Designing a three-helix minibinder against a bacterial phospholipid N-methyltransferase

What is the target? It is a phospholipid N-methyltransferase from Chloracidobacterium, an enzyme of the family that adds methyl groups to phospholipid head groups, and the sequence used here may be only one domain of it.

Target sequence: MKSTTAIFWKSFVKHPRYTGALAPSSEKLAQGMLSKTDLRTARFVVELGPGTGAFTASILAALPPGAELLAIERNPELASFLRCRLPRARVVCDDAANLGRYLANRPHPPAAIFCGLPLSWLPARERTRILDVVADALPPGSTFTLFQYVHAAPTPPGQQVHRALRARFQHIERFPVWWNLPPAYVVHCVK

What is the starting binder? It is a minibinder of 65 residues, built from three helices joined by short loops.

Starting binder sequence: MKKYYKRLAKSMNKEERKVFIEQFKILRESIKEVFEDGDIDEEERKMLLKIYKYYKGVVKEILKL

The predicted pose of the binder on its target:
Amino acid sequence: MKSTTAIFWKSFVKHPRYTGALAPSSEKLAQGMLSKTDLRTARFVVELGPGTGAFTASILAALPPGAELLAIERNPELASFLRCRLPRARVVCDDAANLGRYLANRPHPPAAIFCGLPLSWLPARERTRILDVVADALPPGSTFTLFQYVHAAPTPPGQQVHRALRARFQHIERFPVWWNLPPAYVVHCVK
Amino acid sequence: MKKYYKRLAKSMNKEERKVFIEQFKILRESIKEVFEDGDIDEEERKMLLKIYKYYKGVVKEILKL
Repeated sequence: MKSTTAIFWKSFVKHPRYTGALAPSSEKLAQGMLSKTDLRTARFVVELGPGTGAFTASILAALPPGAELLAIERNPELASFLRCRLPRARVVCDDAANLGRYLANRPHPPAAIFCGLPLSWLPARERTRILDVVADALPPGSTFTLFQYVHAAPTPPGQQVHRALRARFQHIERFPVWWNLPPAYVVHCVK
Repeated sequence: MKKYYKRLAKSMNKEERKVFIEQFKILRESIKEVFEDGDIDEEERKMLLKIYKYYKGVVKEILKL
């Protein structure tokens, strides 16, 4: 198997819980993911499920010097890869639902949380735990940004994600990124 | 689903529709490559076919416009 796109689709169906934004055209999705969040004065940002770092590099580039990016990656091989490739990020190998472990005794709550996990593919209990910990971590006015594949949006799990977001966030904006394979919505939530 | 596909197709401008069609062609060839590789089980194959059929359905609605 030689095409990047075929490798993505094989990985996607075999390991949907661990397949972050690995799409061949992820640059456009990364631009969309960051487009609604001003990181120029952020001191602390979280990324859940960075995968191979498709969004991670863009987040780091947008952060001021000295700002911290905490990246939580469940797959130990991907966590190791990210530590080597993007040493400025603080990468921890853990479940995204355990975010609270890493927030204690910090001087600042996260200004933003970005999620590279396709939440509609997760079991409902795991999805709920992640969304609860995200909502608890974000002060009013701070943001949670995720993506949802266009083909997943109309499915019952996709609709469940939408309802779960509406239950936890004051404002939700969704817009498509057609220049991504697969095409995805960016979902931008404000606490 | 046909009603949702139609709505989605209409929400795209002309350039976005072209991109969508090109990406569908890539998906189609990628699925052939994954099947030739043979390293997926029956449930994984069915999931990939469902995703393929979704995007094929949207393309069919785009081509009517």

Where does the binder sit? The site combines the target's N-terminal segment and first helix, from Met1 to Lys14, with a stretch near Val150 to Pro154 and a loop from Trp178 to Pro183. It is rich in aromatic and greasy side chains, such as Trp9, Phe12, Val13, Trp178 and Trp179, and it carries two positive charges, Lys10 and Lys14. Binder helix 2 runs along much of this surface, while helix 3 covers Trp9, Val13 and His151.

How far can the answers be trusted? The structures and the binding effects are all computed, not measured; they are plausible, but they remain predictions, and whether any of these designs binds in reality is unknown. Each round alters the template, meaning the best design so far, and compares the result with it.

Round 1. Problem: What is the predicted verdict on Leu8 to Ile, in binder helix 1? Solution: Indifferent; no real change in binding is expected, and the template stays as it is. Leu8 makes only light contact with the target's Val150, Trp178 and Tyr185, and Ile8 rests against Trp178. The two side chains are both greasy and equal in size, which probably explains why so little changes.

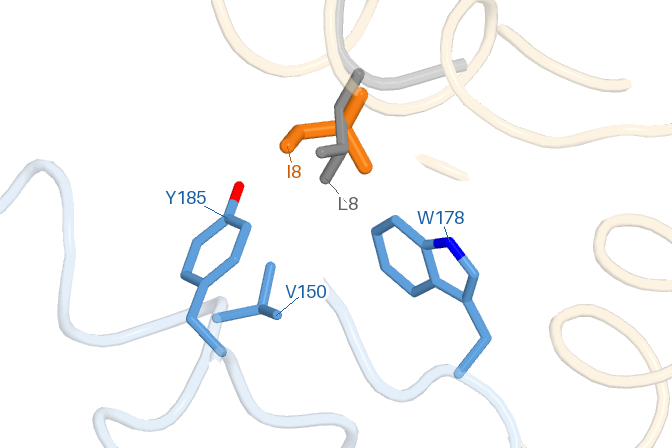
Close-up of Leu8 to Ile, with the old side chain in gray, the new one in orange and the target's Val150, Trp178 and Tyr185 in blue. Only one of the repeated predictions is pictured each time, with dashes for its possible hydrogen bonds; the description keeps to bonds found in a majority of the models.

Round 2. Problem: What happens to binding if we go with Leu27 to Asp, in the middle of helix 2? Solution: It is predicted to get weaker, so the template is kept. Leu27 lies against the target's Trp9. The model offers no dependable placement for the variant, so the new contacts cannot be read. A likely reason is that Asp puts a negative charge where a greasy side chain meets an aromatic ring.

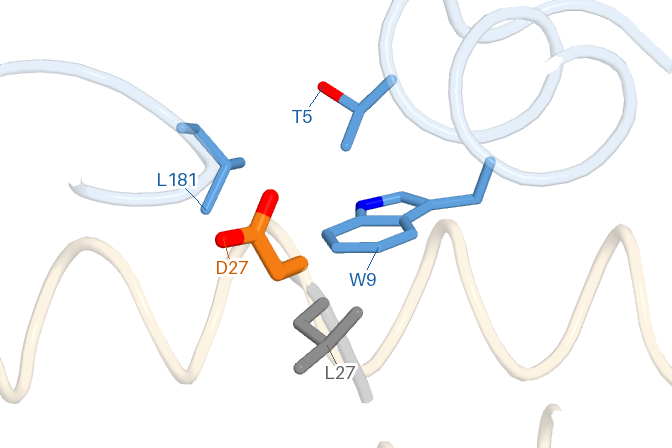
Close-up of Leu27 to Asp, with the variant laid onto the earlier design's pose beside the target's Thr5, Trp9 and Leu181.

Round 3. Problem: Does the pair Leu27 to Trp and Glu44 to Met, on helices 2 and 3, leave the binder better or worse than the template? Solution: Worse, according to the prediction, and the template stands. Leu27 covers the target's Trp9, while Glu44 touches Val13 and Lys14 and forms a salt bridge with Lys14. The variant's own pose is too uncertain to interpret. Met44 has no charge to offer Lys14, which may contribute, but the two changes are not tested apart.

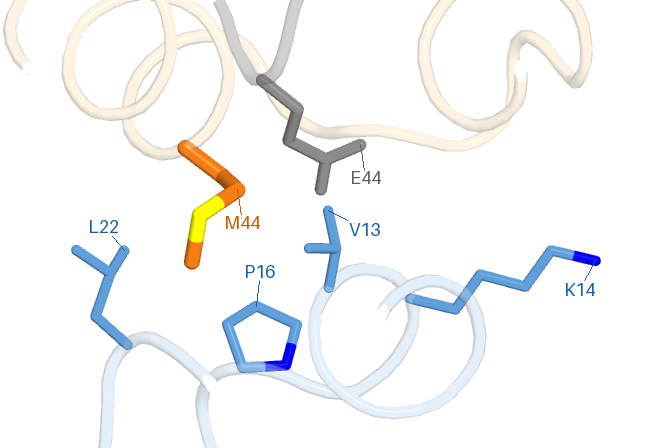
Close-up of Glu44 to Met, with the target's Val13, Lys14, Pro16 and Leu22.

Round 4. Problem: What is the predicted verdict on Glu44 to Gln together with Leu48 to Pro, both in helix 3? Solution: Unfavorable; weaker binding is expected, and the template does not change. Glu44 holds the target's Lys14 through a salt bridge, and Leu48 fits against Trp9 and Val13. No reliable pose emerges for the variant. Proline tends to disrupt a helix, so it may disturb the whole segment, although the share of each change stays unknown.

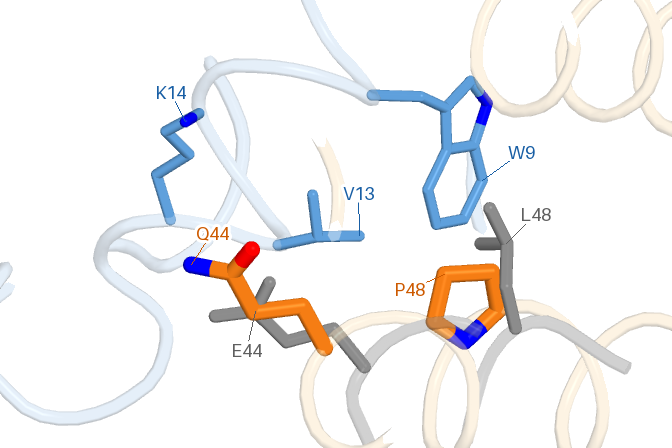
Close-up of Glu44 to Gln and Leu48 to Pro, with the target's Trp9, Val13 and Lys14.

Round 5. Problem: What happens to binding if we go with four changes at once, Val19 to Ala in helix 2, Asp39 to Glu in the loop after it, and Leu48 to Tyr and Ile51 to Val in helix 3? Solution: Binding is predicted to weaken, and the template is retained. Val19 touches the target's Trp178 and Trp179; Asp39 pairs with Lys10; Leu48 meets Trp9 and Val13; Ile51 reaches Trp9, Phe12 and His151. The variant has no pose firm enough to show what replaces these contacts. Ala and Val are smaller than the residues they replace and may fill the surface less well, but four changes together leave the cause open.

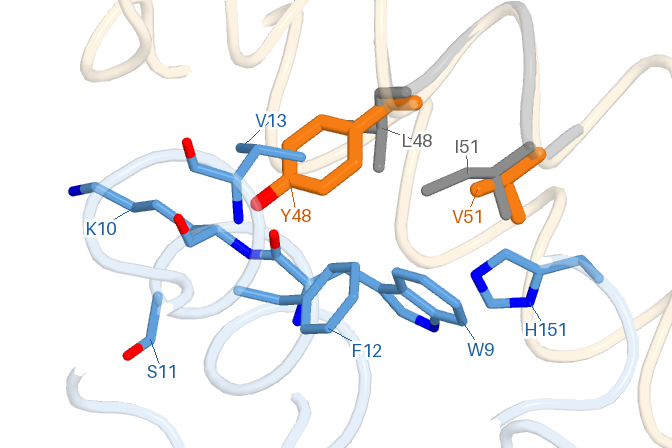
Close-up of Leu48 to Tyr and Ile51 to Val, with the variant laid onto the earlier design's pose beside the target's Trp9, Lys10, Ser11, Phe12, Val13 and His151.

Round 6. Problem: Does the pair Leu8 to Asn in helix 1 and Ser30 to Leu in helix 2 leave the binder better or worse than the template? Solution: Far better, by prediction, and this design becomes the new template. Asn8 leans on the target's Trp178 and hydrogen-bonds to Tyr185, while Leu30 keeps the contacts Ser30 has with Thr5 and Ala6. Elsewhere, Asp39 adds a salt bridge with Lys14, though Gln23, Ile26 and Glu33 lose their contacts with Leu181, Thr5 and Met1. The polar Asn can form a hydrogen bond that Leu cannot, which may help, but the pair shares the credit.

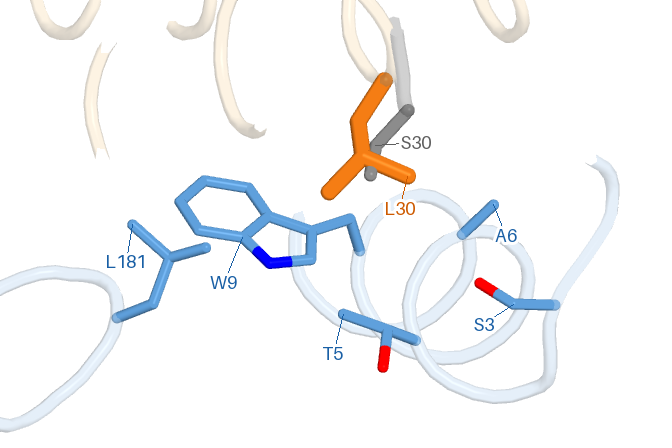
Close-up of Ser30 to Leu, with the target's Ser3, Thr5, Ala6, Trp9 and Leu181.

Round 7. Problem: What is the predicted verdict on Tyr4 to Glu in helix 1 with Met47 to Glu in helix 3? Solution: Strongly unfavorable; much weaker binding is expected, and the template remains. Tyr4 lies against the target's Pro154, and Met47 touches Val13 and Trp121. The variant's placement is not dependable, so its contacts stay unknown. Both changes swap a largely nonpolar surface for a negative charge, a plausible cause, but the round does not show which one matters more.

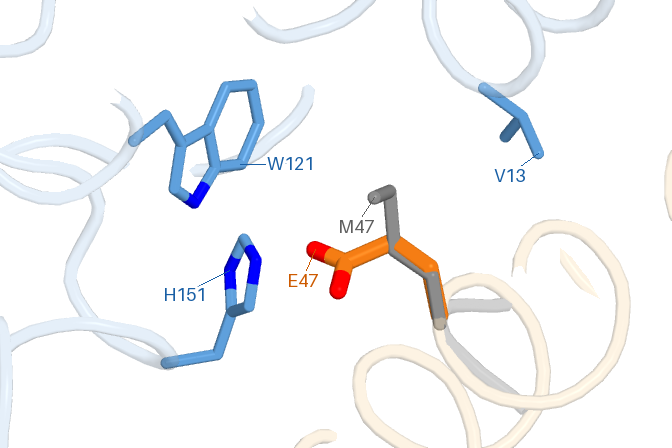
Close-up of Met47 to Glu, with the target's Val13, Trp121 and His151.

Round 8. Problem: What happens to binding if we go with Gln23 to Arg in helix 2 and Asp39 to Met in the following loop? Solution: It is predicted to become far weaker, and the template holds. The Gln23 side chain hydrogen-bonds to the target's backbone at Trp178 and Asn180. Asp39 forms salt bridges with Lys10 and Lys14, and its own backbone hydrogen-bonds to Lys14. The variant's pose is too unsure to read. Met39 cannot form salt bridges with the two lysines, which probably hurts, though Arg23 may share the blame.

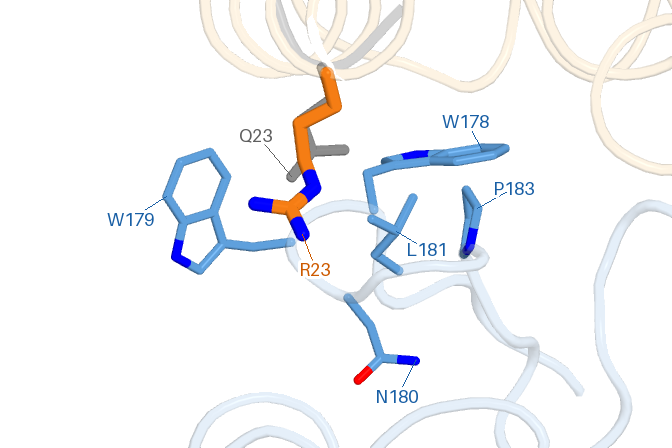
Close-up of Gln23 to Arg, with the target's Trp178, Trp179, Asn180, Leu181 and Pro183.

Round 9. Problem: Do four changes together, Val19 to Tyr and Leu30 to Ser in helix 2 and Glu42 to Lys and Met47 to Glu in helix 3, leave the binder better or worse than the template? Solution: Far better, the prediction says, and the template is now this design. Tyr19 stays against the target's Trp179, Ser30 still meets Thr5 and Ala6, and residue 42 has no steady contact before or after. Glu47 keeps Val13 but gives up Trp121. Gln23, Ile26 and Glu33 regain Leu181, Thr5 and Met1, while Gln23 loses its backbone hydrogen bonds and Asp39 its salt bridge with Lys14. Tyr19 offers Trp179 a larger, aromatic surface, a possible benefit, but the gain belongs to the group. Met47 to Glu also appears in the weaker pair of round 7, so its effect on its own is unsettled.

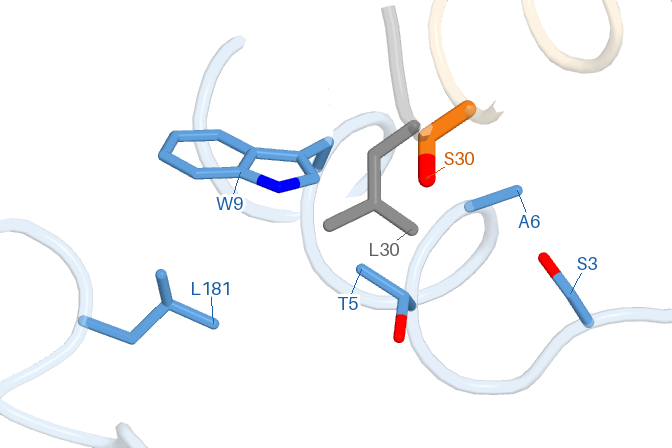
Close-up of Leu30 to Ser, with the target's Ser3, Thr5, Ala6, Trp9 and Leu181.

Round 10. Problem: What is the predicted verdict on Ser11 to Val in helix 1 plus Glu33 to Trp in helix 2? Solution: Strongly unfavorable; much weaker binding is expected, and the template is unchanged. Val11 settles on the target's Trp178, which Ser11 only grazes. Glu33 touches Met1 and Ala6 and hydrogen-bonds to Ser3 and to the backbone of Lys2 and Ser3; Trp33 covers Ala6 and Lys10 instead. Asp37 also loses Met1. The likeliest cost is that Trp33 does not replace Glu33's hydrogen bonds, although Val11 is not tested separately.

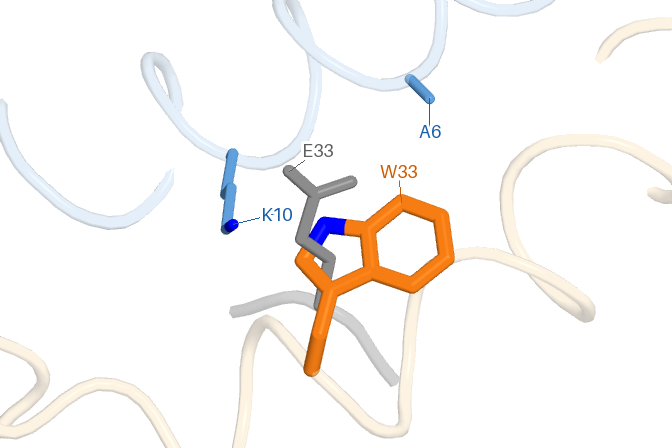
Close-up of Glu33 to Trp, with the old binder laid onto the new pose beside the target's Ala6 and Lys10.

Round 11. Problem: What happens to binding if we go with Met1 to Ile, at the binder's N-terminus? Solution: It is predicted to weaken, so the template stays. Both residues touch the target's Pro154. Tyr55 gains contact and a hydrogen bond with His151, but Gln23 loses Leu181, and the binder's Arg7 comes close to the target's Arg174. Two positive charges repel each other, which may account for part of the loss.

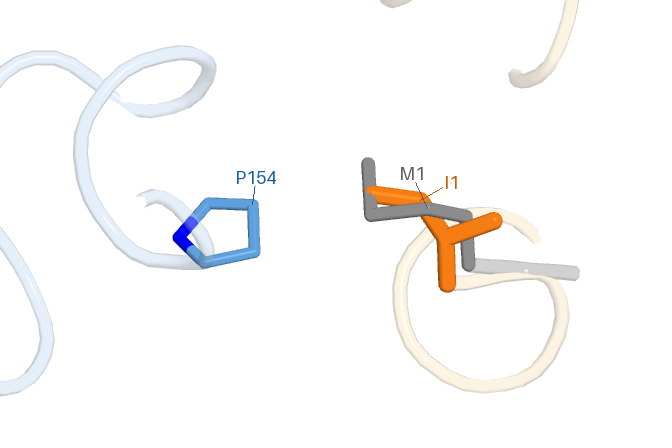
Close-up of Met1 to Ile, with the target's Pro154.

Round 12. Problem: Does Glu44 to Asp, in helix 3, leave the binder better or worse than the template? Solution: Far worse, as modelled, and the template is kept. Glu44 touches the target's Val13 and Lys14 and forms a salt bridge with Lys14. Asp44 pairs with Arg17 instead and touches Pro16, as the whole binder shifts. Gln23 and Ile26 pick up new contacts around Trp9, but Ser30 loses Ala6, and Glu33 loses Met1 and its hydrogen bond to the backbone of Lys2. Asp carries the same charge on a shorter side chain, so it may not reach Lys14 from the original position.

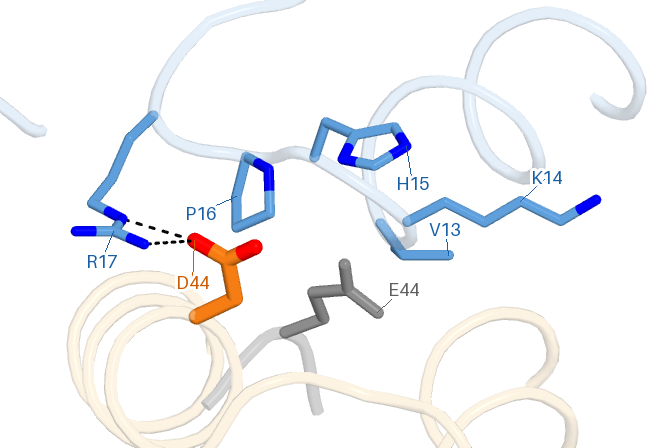
Close-up of Glu44 to Asp, with the target's Val13, Lys14, His15, Pro16 and Arg17.

Round 13. Problem: What is the predicted verdict on Glu16 to Asp, near the start of helix 2? Solution: Strongly unfavorable; much weaker binding is expected, and the template remains. Glu16 lies across the target's Trp178 and Trp179, whereas Asp16 reaches only Trp179, and the neighboring Glu15 loses Trp179. The shorter side chain probably covers less of this aromatic patch.

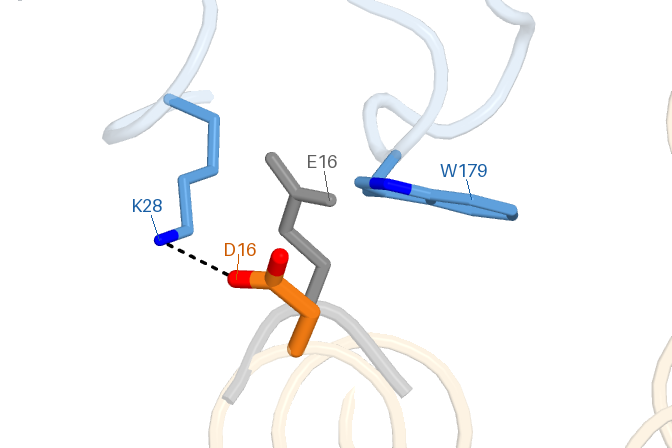
Close-up of Glu16 to Asp, with the old binder laid onto the new pose beside the target's Lys28 and Trp179.

Round 14. Problem: What happens to binding if we go with Asn8 to Leu in helix 1 and Tyr19 to Glu in helix 2? Solution: It is predicted to drop sharply, and the template holds. Leu8 keeps the target's Trp178 but loses the hydrogen bond to Tyr185, and Glu19 still touches Trp179. Gln23 regains a hydrogen bond to the backbone of Trp178, Glu47 reaches Trp121 and Tyr55 bonds to His151, yet Glu15 and Glu16 lose Trp179 and Gln23 loses Leu181. Replacing an aromatic ring with a charge beside Trp179 is a plausible cost, but the pair cannot be split.

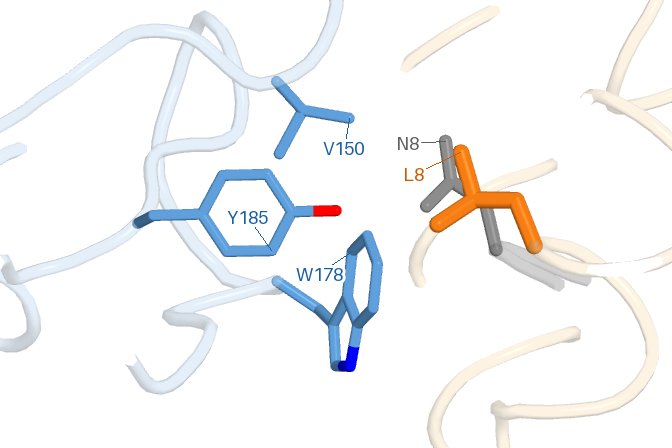
Close-up of Asn8 to Leu, with the target's Val150, Trp178 and Tyr185.

Round 15. Problem: Does the pair Ser30 to Trp and Glu33 to Trp, in helix 2, leave the binder better or worse than the template? Solution: Far worse, by prediction, and the template stands. Ser30 sits on the target's Thr5 and Ala6, and Glu33 hydrogen-bonds around Lys2 and Ser3. In the variant the binder shifts: Trp30 lands on Phe8, Phe12 and Tyr18, and Trp33 on His15, Arg17 and Tyr18. Tyr54 and Tyr55 gain contacts in the Leu181 to Pro183 stretch, while Ile26 loses Thr5 and Val34 loses Ala6 and Lys10. Two bulky rings are probably too large for the original fit.

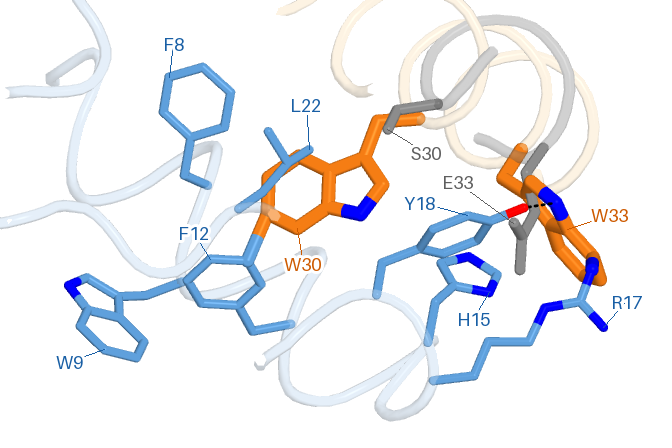
Close-up of Ser30 to Trp and Glu33 to Trp, with the target's Phe8, Trp9, Phe12, His15, Arg17, Tyr18 and Leu22.

Round 16. Problem: What is the predicted verdict on Tyr54 to Arg with Tyr55 to Glu, in helix 3? Solution: Strongly unfavorable; much weaker binding is expected, and the template does not move. Tyr54 covers the target's Val150, His151 and Pro154, and Tyr55 lies on Pro183. The variant yields no trustworthy pose. Both changes give up an aromatic ring for a charge on a partly greasy surface, which likely costs contact, though neither is tested alone.

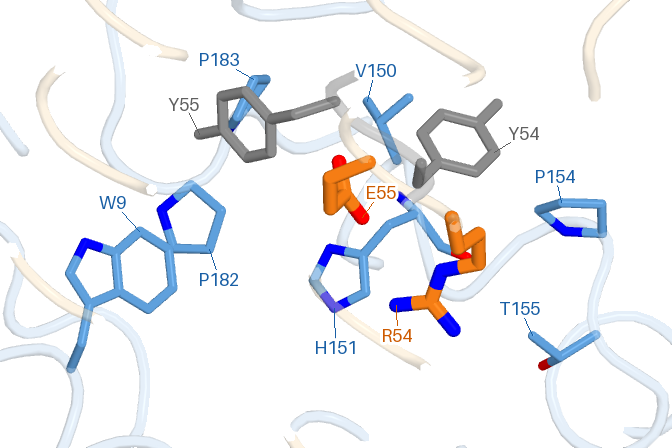
Close-up of Tyr54 to Arg and Tyr55 to Glu, with the variant laid onto the earlier design's pose beside the target's Trp9, Val150, His151, Pro154, Thr155, Pro182 and Pro183.

Round 17. Problem: What happens to binding if we go with Phe20 to Tyr, in helix 2? Solution: It is predicted to become far weaker, and the template is retained. Phe20 rests on the target's Trp178 and Pro183. Tyr20 hydrogen-bonds to the backbone of Trp178 and touches Leu181 and Pro183. Tyr19 also gains a backbone hydrogen bond, at Trp179, and Tyr5 reaches Pro183, but Met12 and Glu16 lose Trp178, and Met1 trades Pro154 for His151. The added polar hydroxyl may suit this greasy spot poorly, despite the new hydrogen bonds.

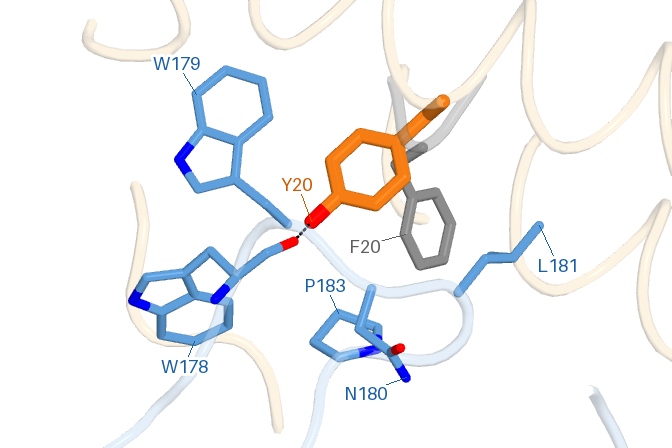
Close-up of Phe20 to Tyr, with the target's Trp178, Trp179, Asn180, Leu181 and Pro183.

Round 18. Problem: Does Ile26 to Leu, in helix 2, leave the binder better or worse than the template? Solution: Better, according to the prediction, and this design becomes the template. Both residues lie against the target's Thr5. Glu47 gains a hydrogen bond to His151, while Glu33 loses the one to Ser3. Ile and Leu are equal in size and equally greasy, and these contacts do not clearly explain the gain.

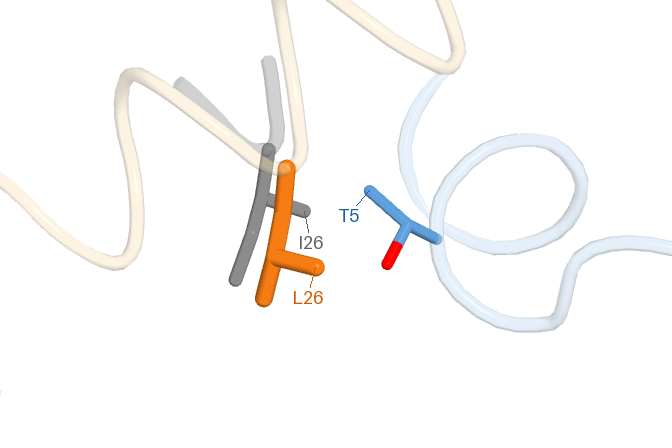
Close-up of Ile26 to Leu, with the target's Thr5.

Which design comes out on top? The one from round 18, predicted to bind far better than the start. It differs by Asn8, Tyr19, Leu26, Lys42 and Glu47; Ser30 is back to its original identity.

Final binder sequence: MKKYYKRNAKSMNKEERKYFIEQFKLLRESIKEVFEDGDIDKEERKELLKIYKYYKGVVKEILKL

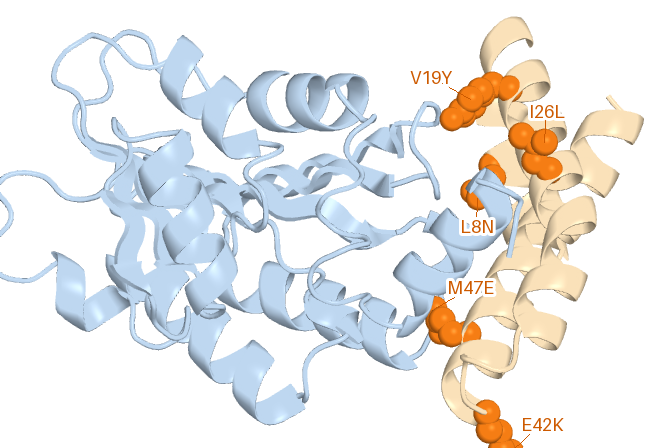
The whole final complex, with the target in pale blue, the binder in pale orange and the side chains that differ from the start as orange spheres.

What does this target want from a binder? For its lysines, the predictions favor acids of the right length: Glu44 for Lys14, where Asp alone does much worse, and Asp39 for Lys10 and Lys14, where Glu and Met appear only in weaker combinations. Near Lys2 and Ser3 they favor Glu33, since both combinations carrying Trp there fall far behind.

What suits the greasy surface? Around Trp9, Phe12 and Val13, Leu27, Leu48 and Ile51 serve well. Asp at 27 is unfavorable by itself, while the evidence at 48 and 51 comes only from combinations. At 26, Leu is favored over Ile against Thr5. Position 30 accepts Ser or Leu in improved designs, but Trp appears only in a much weaker pair.

What suits the tryptophan loop? Phe20 and Glu16 are each favored over their close relatives Tyr and Asp. Tyr19 and Asn8 arrive in improved groups, so their separate worth is uncertain. Tyr4, Tyr54 and Tyr55 look worth keeping as aromatic contacts near Val150 to Pro154 and Pro183, and Met1 is favored over Ile.

What should be avoided? The predictions advise against charges placed on greasy contacts, shortened acids, and bulky rings where helix 2 sits close to the target. Glu47 is a caution against rigid rules, since it appears in both a much weaker and a much stronger combination.